Editing a minibinder against a bacterial AAA ATPase

The target is an AAA ATPase from the Terrabacteria group, possibly just one domain of it.

Target sequence: MIISEVSQGQKAPYSVSGTVLTVGTVAIDLQERQQSVQNVVNVCLDNQLQTMAEGLGAWYVATIVIPPRQRQLTPTGELDEDENEIMTEIGLPLDTNRVELRLWGLPQAYNQESIPEESNEEVSE

Starting binder: GKRLSYKQREKLREAEKLEEAIEAGDNSKLAYYTKESAIIARELAEEMGLNFDFSNIPDDVSSIDPDNLDAFQGAMATLAQFIQEAKKYQ

Folding the sequences together gives this model.
């Protein structure tokens, strides 16, 4: 997988398992999404900058560039009248090394974990 | 719904260059296209009667600093959403 950083700041965590890319809380089956043309999938935060979801939103988290499906000529096992092999095109499985993951910097509001602000928390002892 | 005029479609095509730069990873042009798209989006939204939230976009687009992508990243995302909404009226 080709990793690029677009902006500064902390990036969403990501992992790949088989053909499934997970960015933060969003899982995308890259092979299922691969098309005959390039397919660009965005992951964004919602308007409250709290929840990641696939699609456009208030803040880019990731831009995933899935390359077109590769094709290979494959013999059918039959011959034409001139005894040449009859060929067909077969789509190849996704090569995840060809997928580009562009990571955007997370906003500071998202990077802050919710910590209860209890100013009356006493330290006993 | 309202449909875009020929002139409005030309404006939208110009604004779409922001999306193209984002998808291509052409970071050198993001500030320029963000500025251009911000002007166009406000004009189109008013002309189309769309109630779209532009609060993340500076009123003075000249304040967008091309060397500080983090500072205008929210504006880009908002404009990308507007561009996709406007495409429904082509």

All structures and binding effects here, however plausible, were computed rather than measured.

The first design paired A24V with Q73L. The binder's Ala24 only grazed the target's Arg102, while Gln73 lay against Trp59 and Trp104 and hydrogen-bonded to Ser7 and the backbones of Tyr60 and Gly105. In a word, the prediction was worse, and by a lot. No reliable binding pose emerged. Leucine cannot make those side-chain hydrogen bonds, a likely cost, though Val24 may have contributed.

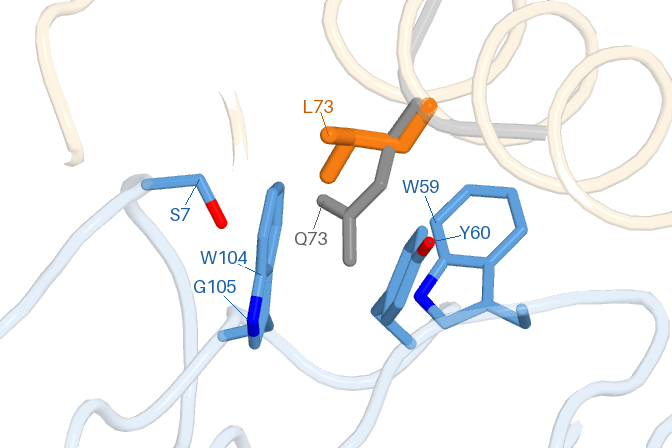
Q73L overlaid on the earlier pose near target Ser7, Trp59 and Trp104, with the old side chain gray, the new one orange and target residues blue. Throughout, dashed lines are the polar contacts of just the one model drawn; the text counts only contacts that most of the models share.

Next came E23Q. Glu23, on the binder's first helix, touched the target's Val40 and hydrogen-bonded through its backbone to Arg102. The mutation compromised predicted affinity. Gln23 kept both contacts, but the binder's Gln73 lost its bonds to Ser7 and Gly105 while gaining contact with Tyr60. The cost may have arisen there, though the link is unclear.

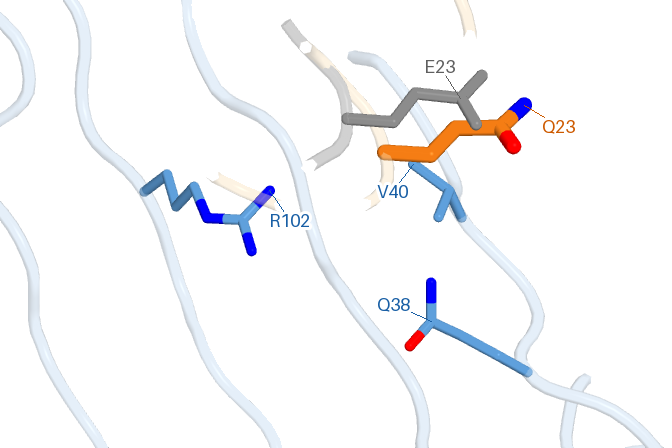
E23Q beside target Gln38, Val40 and Arg102.

The third design combined Q73T, at the hydrogen-bonding glutamine, with A77S, where alanine nestled against the target's Ala58, Trp59 and Tyr60. Carrying both, the binder was severely impaired in predicted binding and had no convincing pose. Threonine may be too short to reach glutamine's partners, and serine brought a polar group into a snug spot.

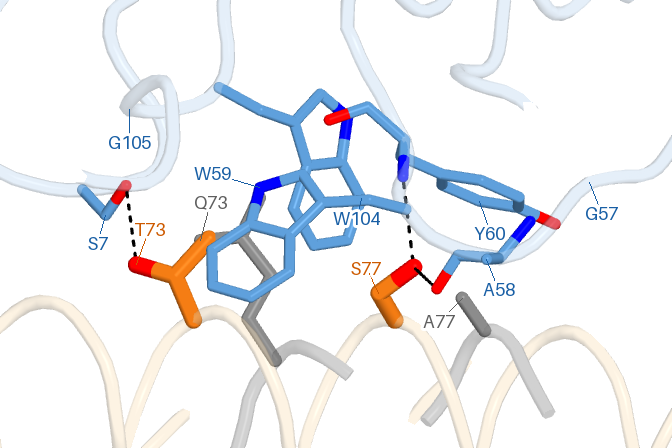
Q73T and A77S near target Ala58, Trp59, Tyr60 and Trp104.

Then came K29G and M76I. Lys29 had no lasting contact with the target, and Met76, on the third helix, rested on the target's Trp104. The computed verdict was better, by a wide margin, and this became the best design so far. Gly29 also stayed clear, but Ile76 touched both Tyr60 and Trp104. New hydrogen bonds joined the binder's Ala24, Asn27 and Gln81 to the target's Arg102, Glu5 and Gly57, respectively. Branched, hydrophobic isoleucine plausibly fitted the two aromatic rings better, though neither edit was tested alone.

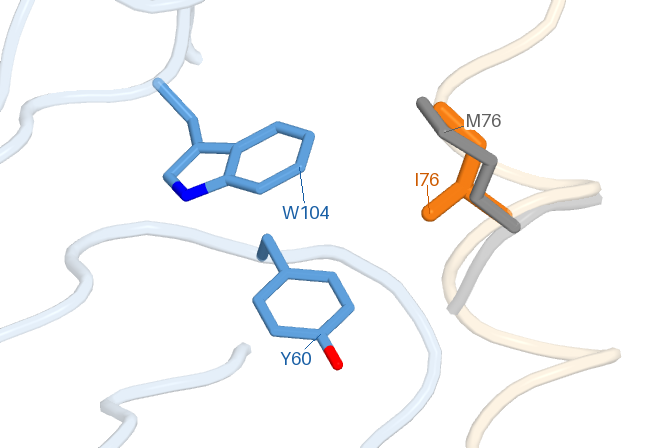
M76I beside target Tyr60 and Trp104.

On that new base, E23D and Q73D shortened the binder residues touching the target's Val40 and its two tryptophans, Trp59 and Trp104. The mutations sharply compromised predicted affinity, leaving no dependable pose. Aspartate at 73 could not donate hydrogen bonds to backbone carbonyls as glutamine can, and Asp23 may have struggled to reach the valine.

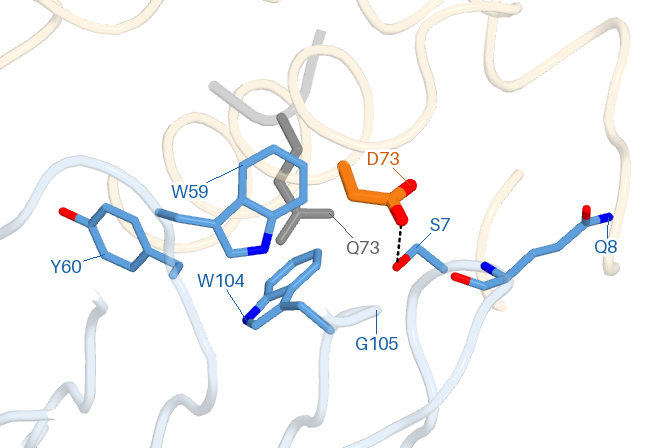
Q73D near target Ser7, Trp59, Tyr60 and Trp104.

The sixth design joined Q73F, again beside the tryptophans, to Q84E, where glutamine leaned on the target's Leu56. Relative to the best design so far, modelled binding was greatly impaired, and the binder could not be placed with confidence. A phenyl ring might seem a natural neighbor for tryptophan, but it adds bulk and gives up the amide's hydrogen bonds. The new charge at 84 may also have hurt.

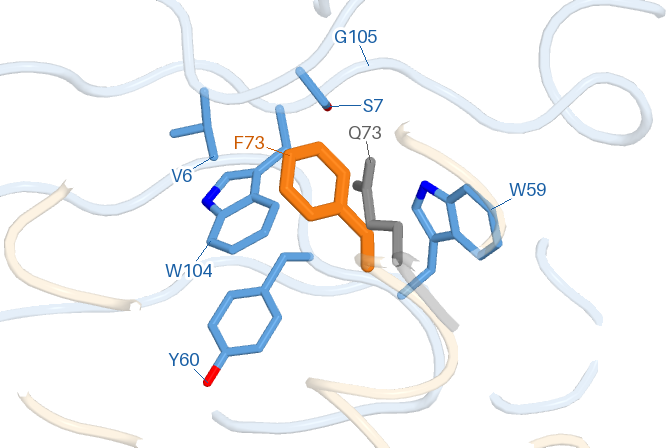
Q73F overlaid on the earlier pose near target Ser7, Trp59 and Trp104.

A24T and G25F changed the end of the first helix and the following loop. Ala24 bonded through its backbone to the target's Arg102, which Gly25 just brushed. Summed up, the prediction was much worse, with no trustworthy pose. Larger side chains may have crowded the arginine, or the turn may have needed glycine's flexibility.

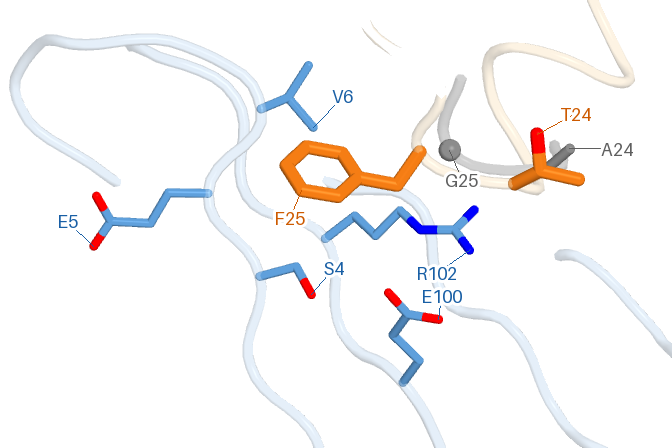
A24T and G25F near target Glu5, Val6 and Arg102.

Next were D70L and I76F. Asp70 hydrogen-bonded to the backbone of the target's Gln8, and Ile76 touched Tyr60 and Trp104. The pair cut expected affinity steeply. Leu70 traded the hydrogen bond for contact with Trp59 and Gly105, while Phe76 kept only Trp104. The binder's Asn27 and Leu69 also lost their hold on the target's Glu5–Val6 stretch. Perhaps the bulkier residues nudged the binder out of position.

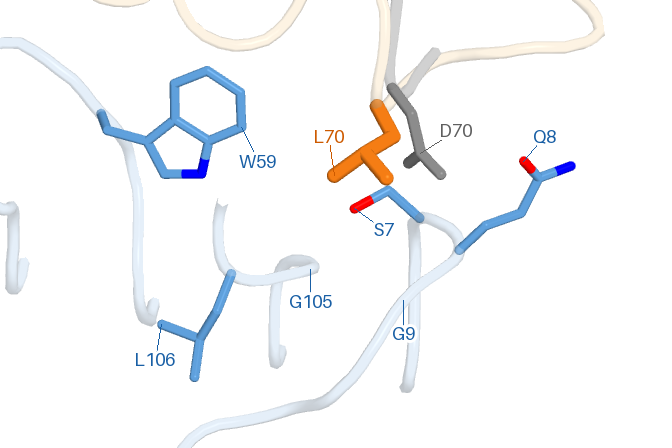
D70L near target Gln8, Trp59 and Gly105.

The ninth design combined Q73N, at the residue bridging the target's Ser7, Tyr60 and Gly105, with Q81D, where glutamine touched Gly57 and bonded to its backbone. With these edits, computed binding was far weaker and no credible pose remained. Asparagine keeps the amide but is one carbon shorter, so reach may matter at 73, although Asp81 could equally have lost its bond.

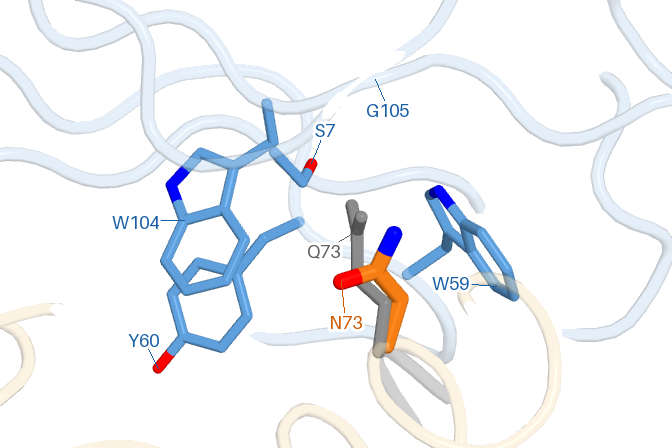
Q73N overlaid on the earlier pose near target Ser7, Tyr60 and Gly105.

Q73L then returned with A24Y, altering the binder's contacts with the target's tryptophans and Arg102, respectively. The short version of the prediction was far worse, again without a reliable pose. Like the first design, this one both removed the amide at 73 and enlarged residue 24, so the two likely costs could not be separated.

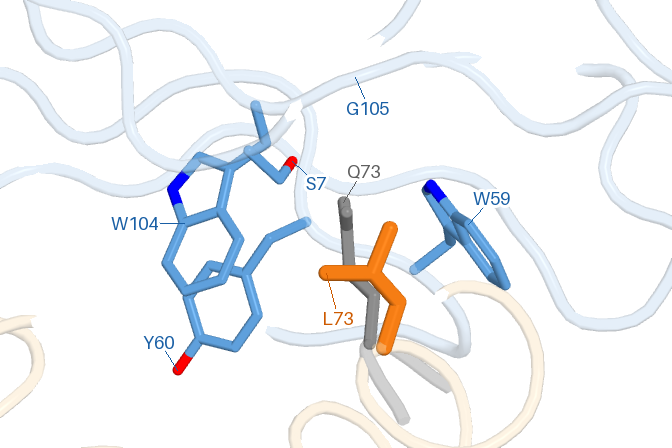
Q73L overlaid on the earlier pose near target Trp59, Tyr60 and Trp104.

I22M and E23N edited neighbors on the first helix. Ile22 sat against the target's Tyr60 and Trp104, Glu23 against Val40, and both backbones bonded to Arg102. The mutations badly compromised predicted affinity, and no convincing pose was found. Flexible methionine may have filled the aromatic patch less firmly, while short, polar asparagine offered the valine little.

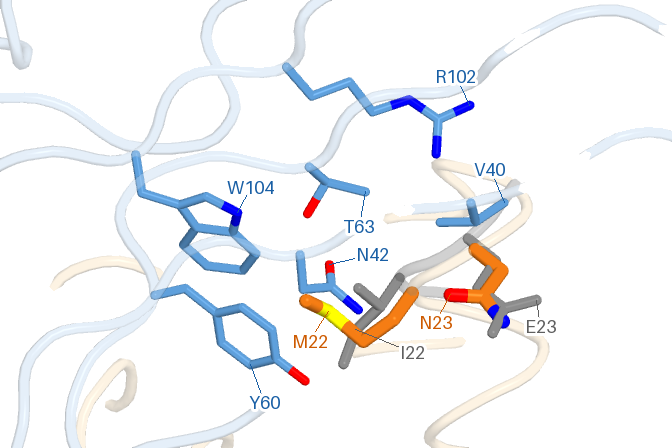
I22M and E23N near target Val40, Tyr60, Arg102 and Trp104.

The twelfth design tried A77S alone, at the alanine tucked against the target's Ala58, Trp59 and Tyr60. Carrying it, the binder fell far behind the best design so far in predicted binding. Ser77 gained a hydrogen bond to the Tyr60 backbone but packed only against Ala58, and the binder's Leu69 lost the target's Val6. The new bond apparently could not repay the lost packing and the cost of burying a hydroxyl.

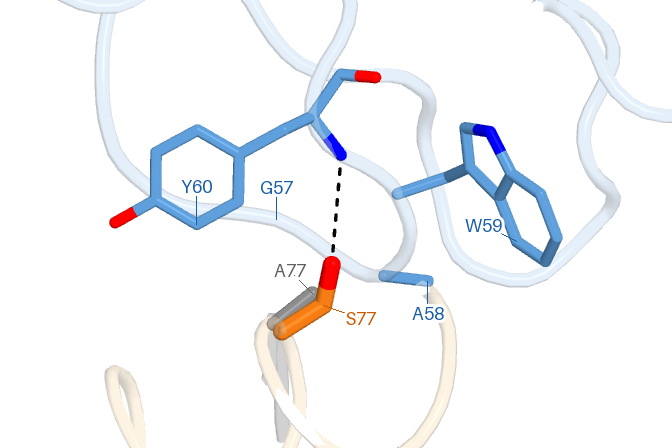
A77S beside target Ala58, Trp59 and Tyr60.

E23I revisited the glutamate lying on the target's Val40. In a word, the prediction was better, and the edit was carried forward with K29G and M76I. Ile23 kept Val40 and the backbone bond to Arg102 and also reached Val65. Two valines probably suited a hydrophobic partner, enough to offset losses elsewhere: the binder's Ile22 and Asn27 gave up hydrogen bonds to Arg102 and Glu5, and Leu69 left Val6.

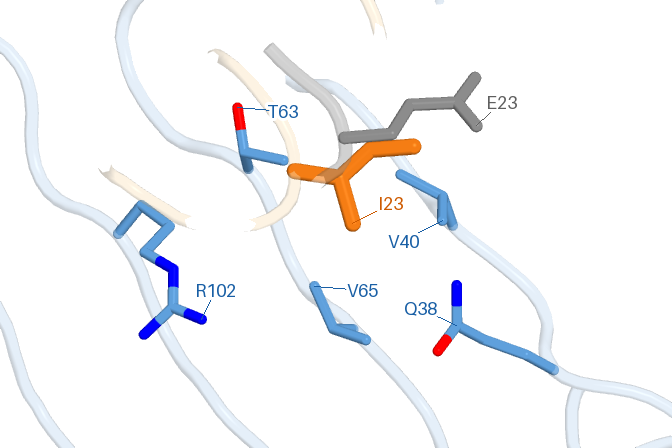
E23I beside target Val40, Val65 and Arg102.

L30F and Q84E followed. Leu30, on the second helix, touched the target's Trp104, and Gln84 touched Leu56. The mutations lowered modelled affinity. Both contacts survived, Phe30 added the target's Val6, and the binder's Leu69 and Ala77 gained contacts too, so the contacts did not explain the decline. A charge beside the leucine or strain from the larger ring could have been responsible.

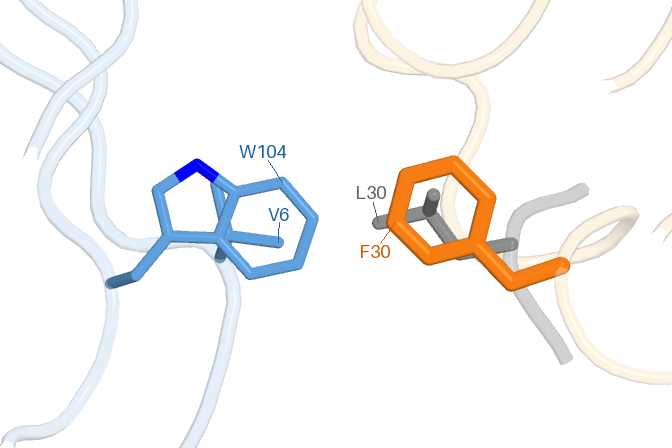
L30F beside target Val6 and Trp104.

D67S changed a binder loop residue that hydrogen-bonded to the target's Gln8. Predicted binding was essentially unchanged, and the edit was not kept. Ser67 only skimmed Gln8, suggesting that the bond was worth little, as is common where water can compete.

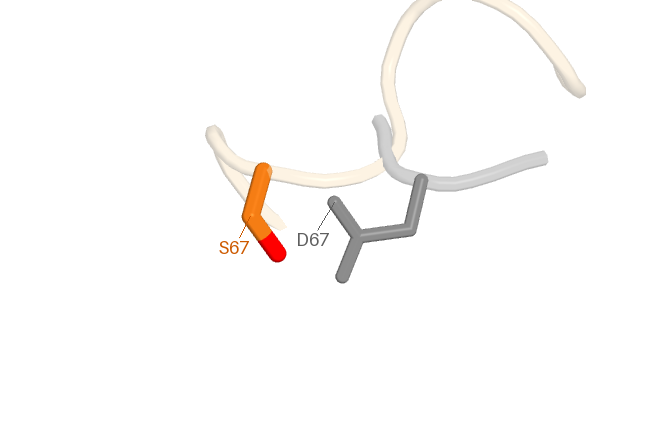
D67S, with the old binder overlaid on the new pose and no target residue close enough to draw.

I23E and D67N then edited the isoleucine on the target's Val40 and Val65 and the aspartate bonded to Gln8. If I had to sum up the prediction in a word, it would be neutral, and neither edit was kept. Glu23 lost Val65 and Asn67 had no stable target contact, while the binder's Ile22 regained its backbone bond to Arg102. Either isoleucine's earlier advantage was modest or Asn67 somehow offset its loss.

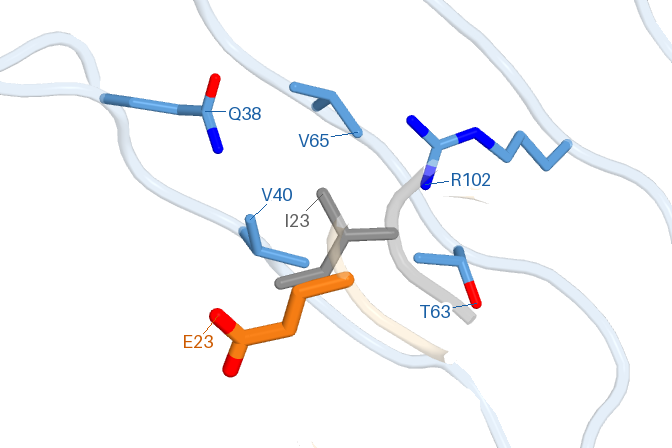
I23E beside target Val40, Val65 and Arg102.

The best design overall carried E23I, K29G and M76I. It was predicted to bind far better than the starting binder, with a confidently modelled interface.

Final binder: GKRLSYKQREKLREAEKLEEAIIAGDNSGLAYYTKESAIIARELAEEMGLNFDFSNIPDDVSSIDPDNLDAFQGAIATLAQFIQEAKKYQ

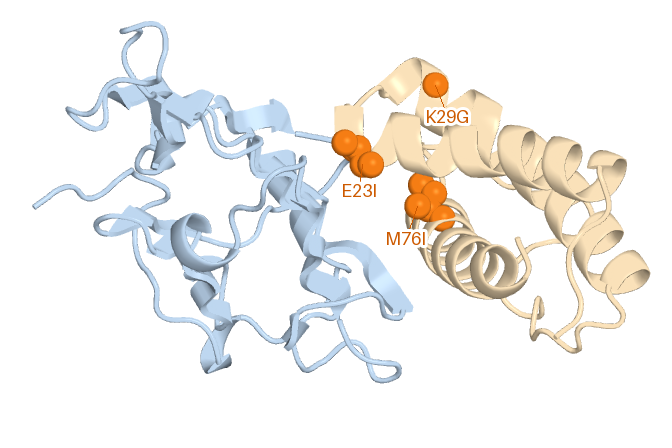
The final complex, with the target pale blue, the binder pale orange and side chains that differ from the start as orange spheres.

For this target, the predictions favor aliphatic side chains around its exposed aromatic rings: binder Ile22 and Ile76 on Tyr60 and Trp104, and Leu30 on Trp104. They favor glutamine at 73, lying against the tryptophans and bonding to the backbones of Tyr60 and Gly105. Every design replacing it fared far worse, though each carried a second edit. Position 77 appears to need small, nonpolar alanine, the clearest lesson from a single edit.

At binder position 23, the predictions lean toward isoleucine against the target's Val40 and Val65, with glutamate workable and glutamine poorer. They also favor keeping residues 24 and 25 small beside Arg102, and retaining Gln81 and Gln84 along the target's Leu56 and Gly57, while position 67 looks tolerant. They caution against serine at 77 and, less directly, against phenylalanine at 30 or 76, leucine at 70 and acidic residues at 81 or 84.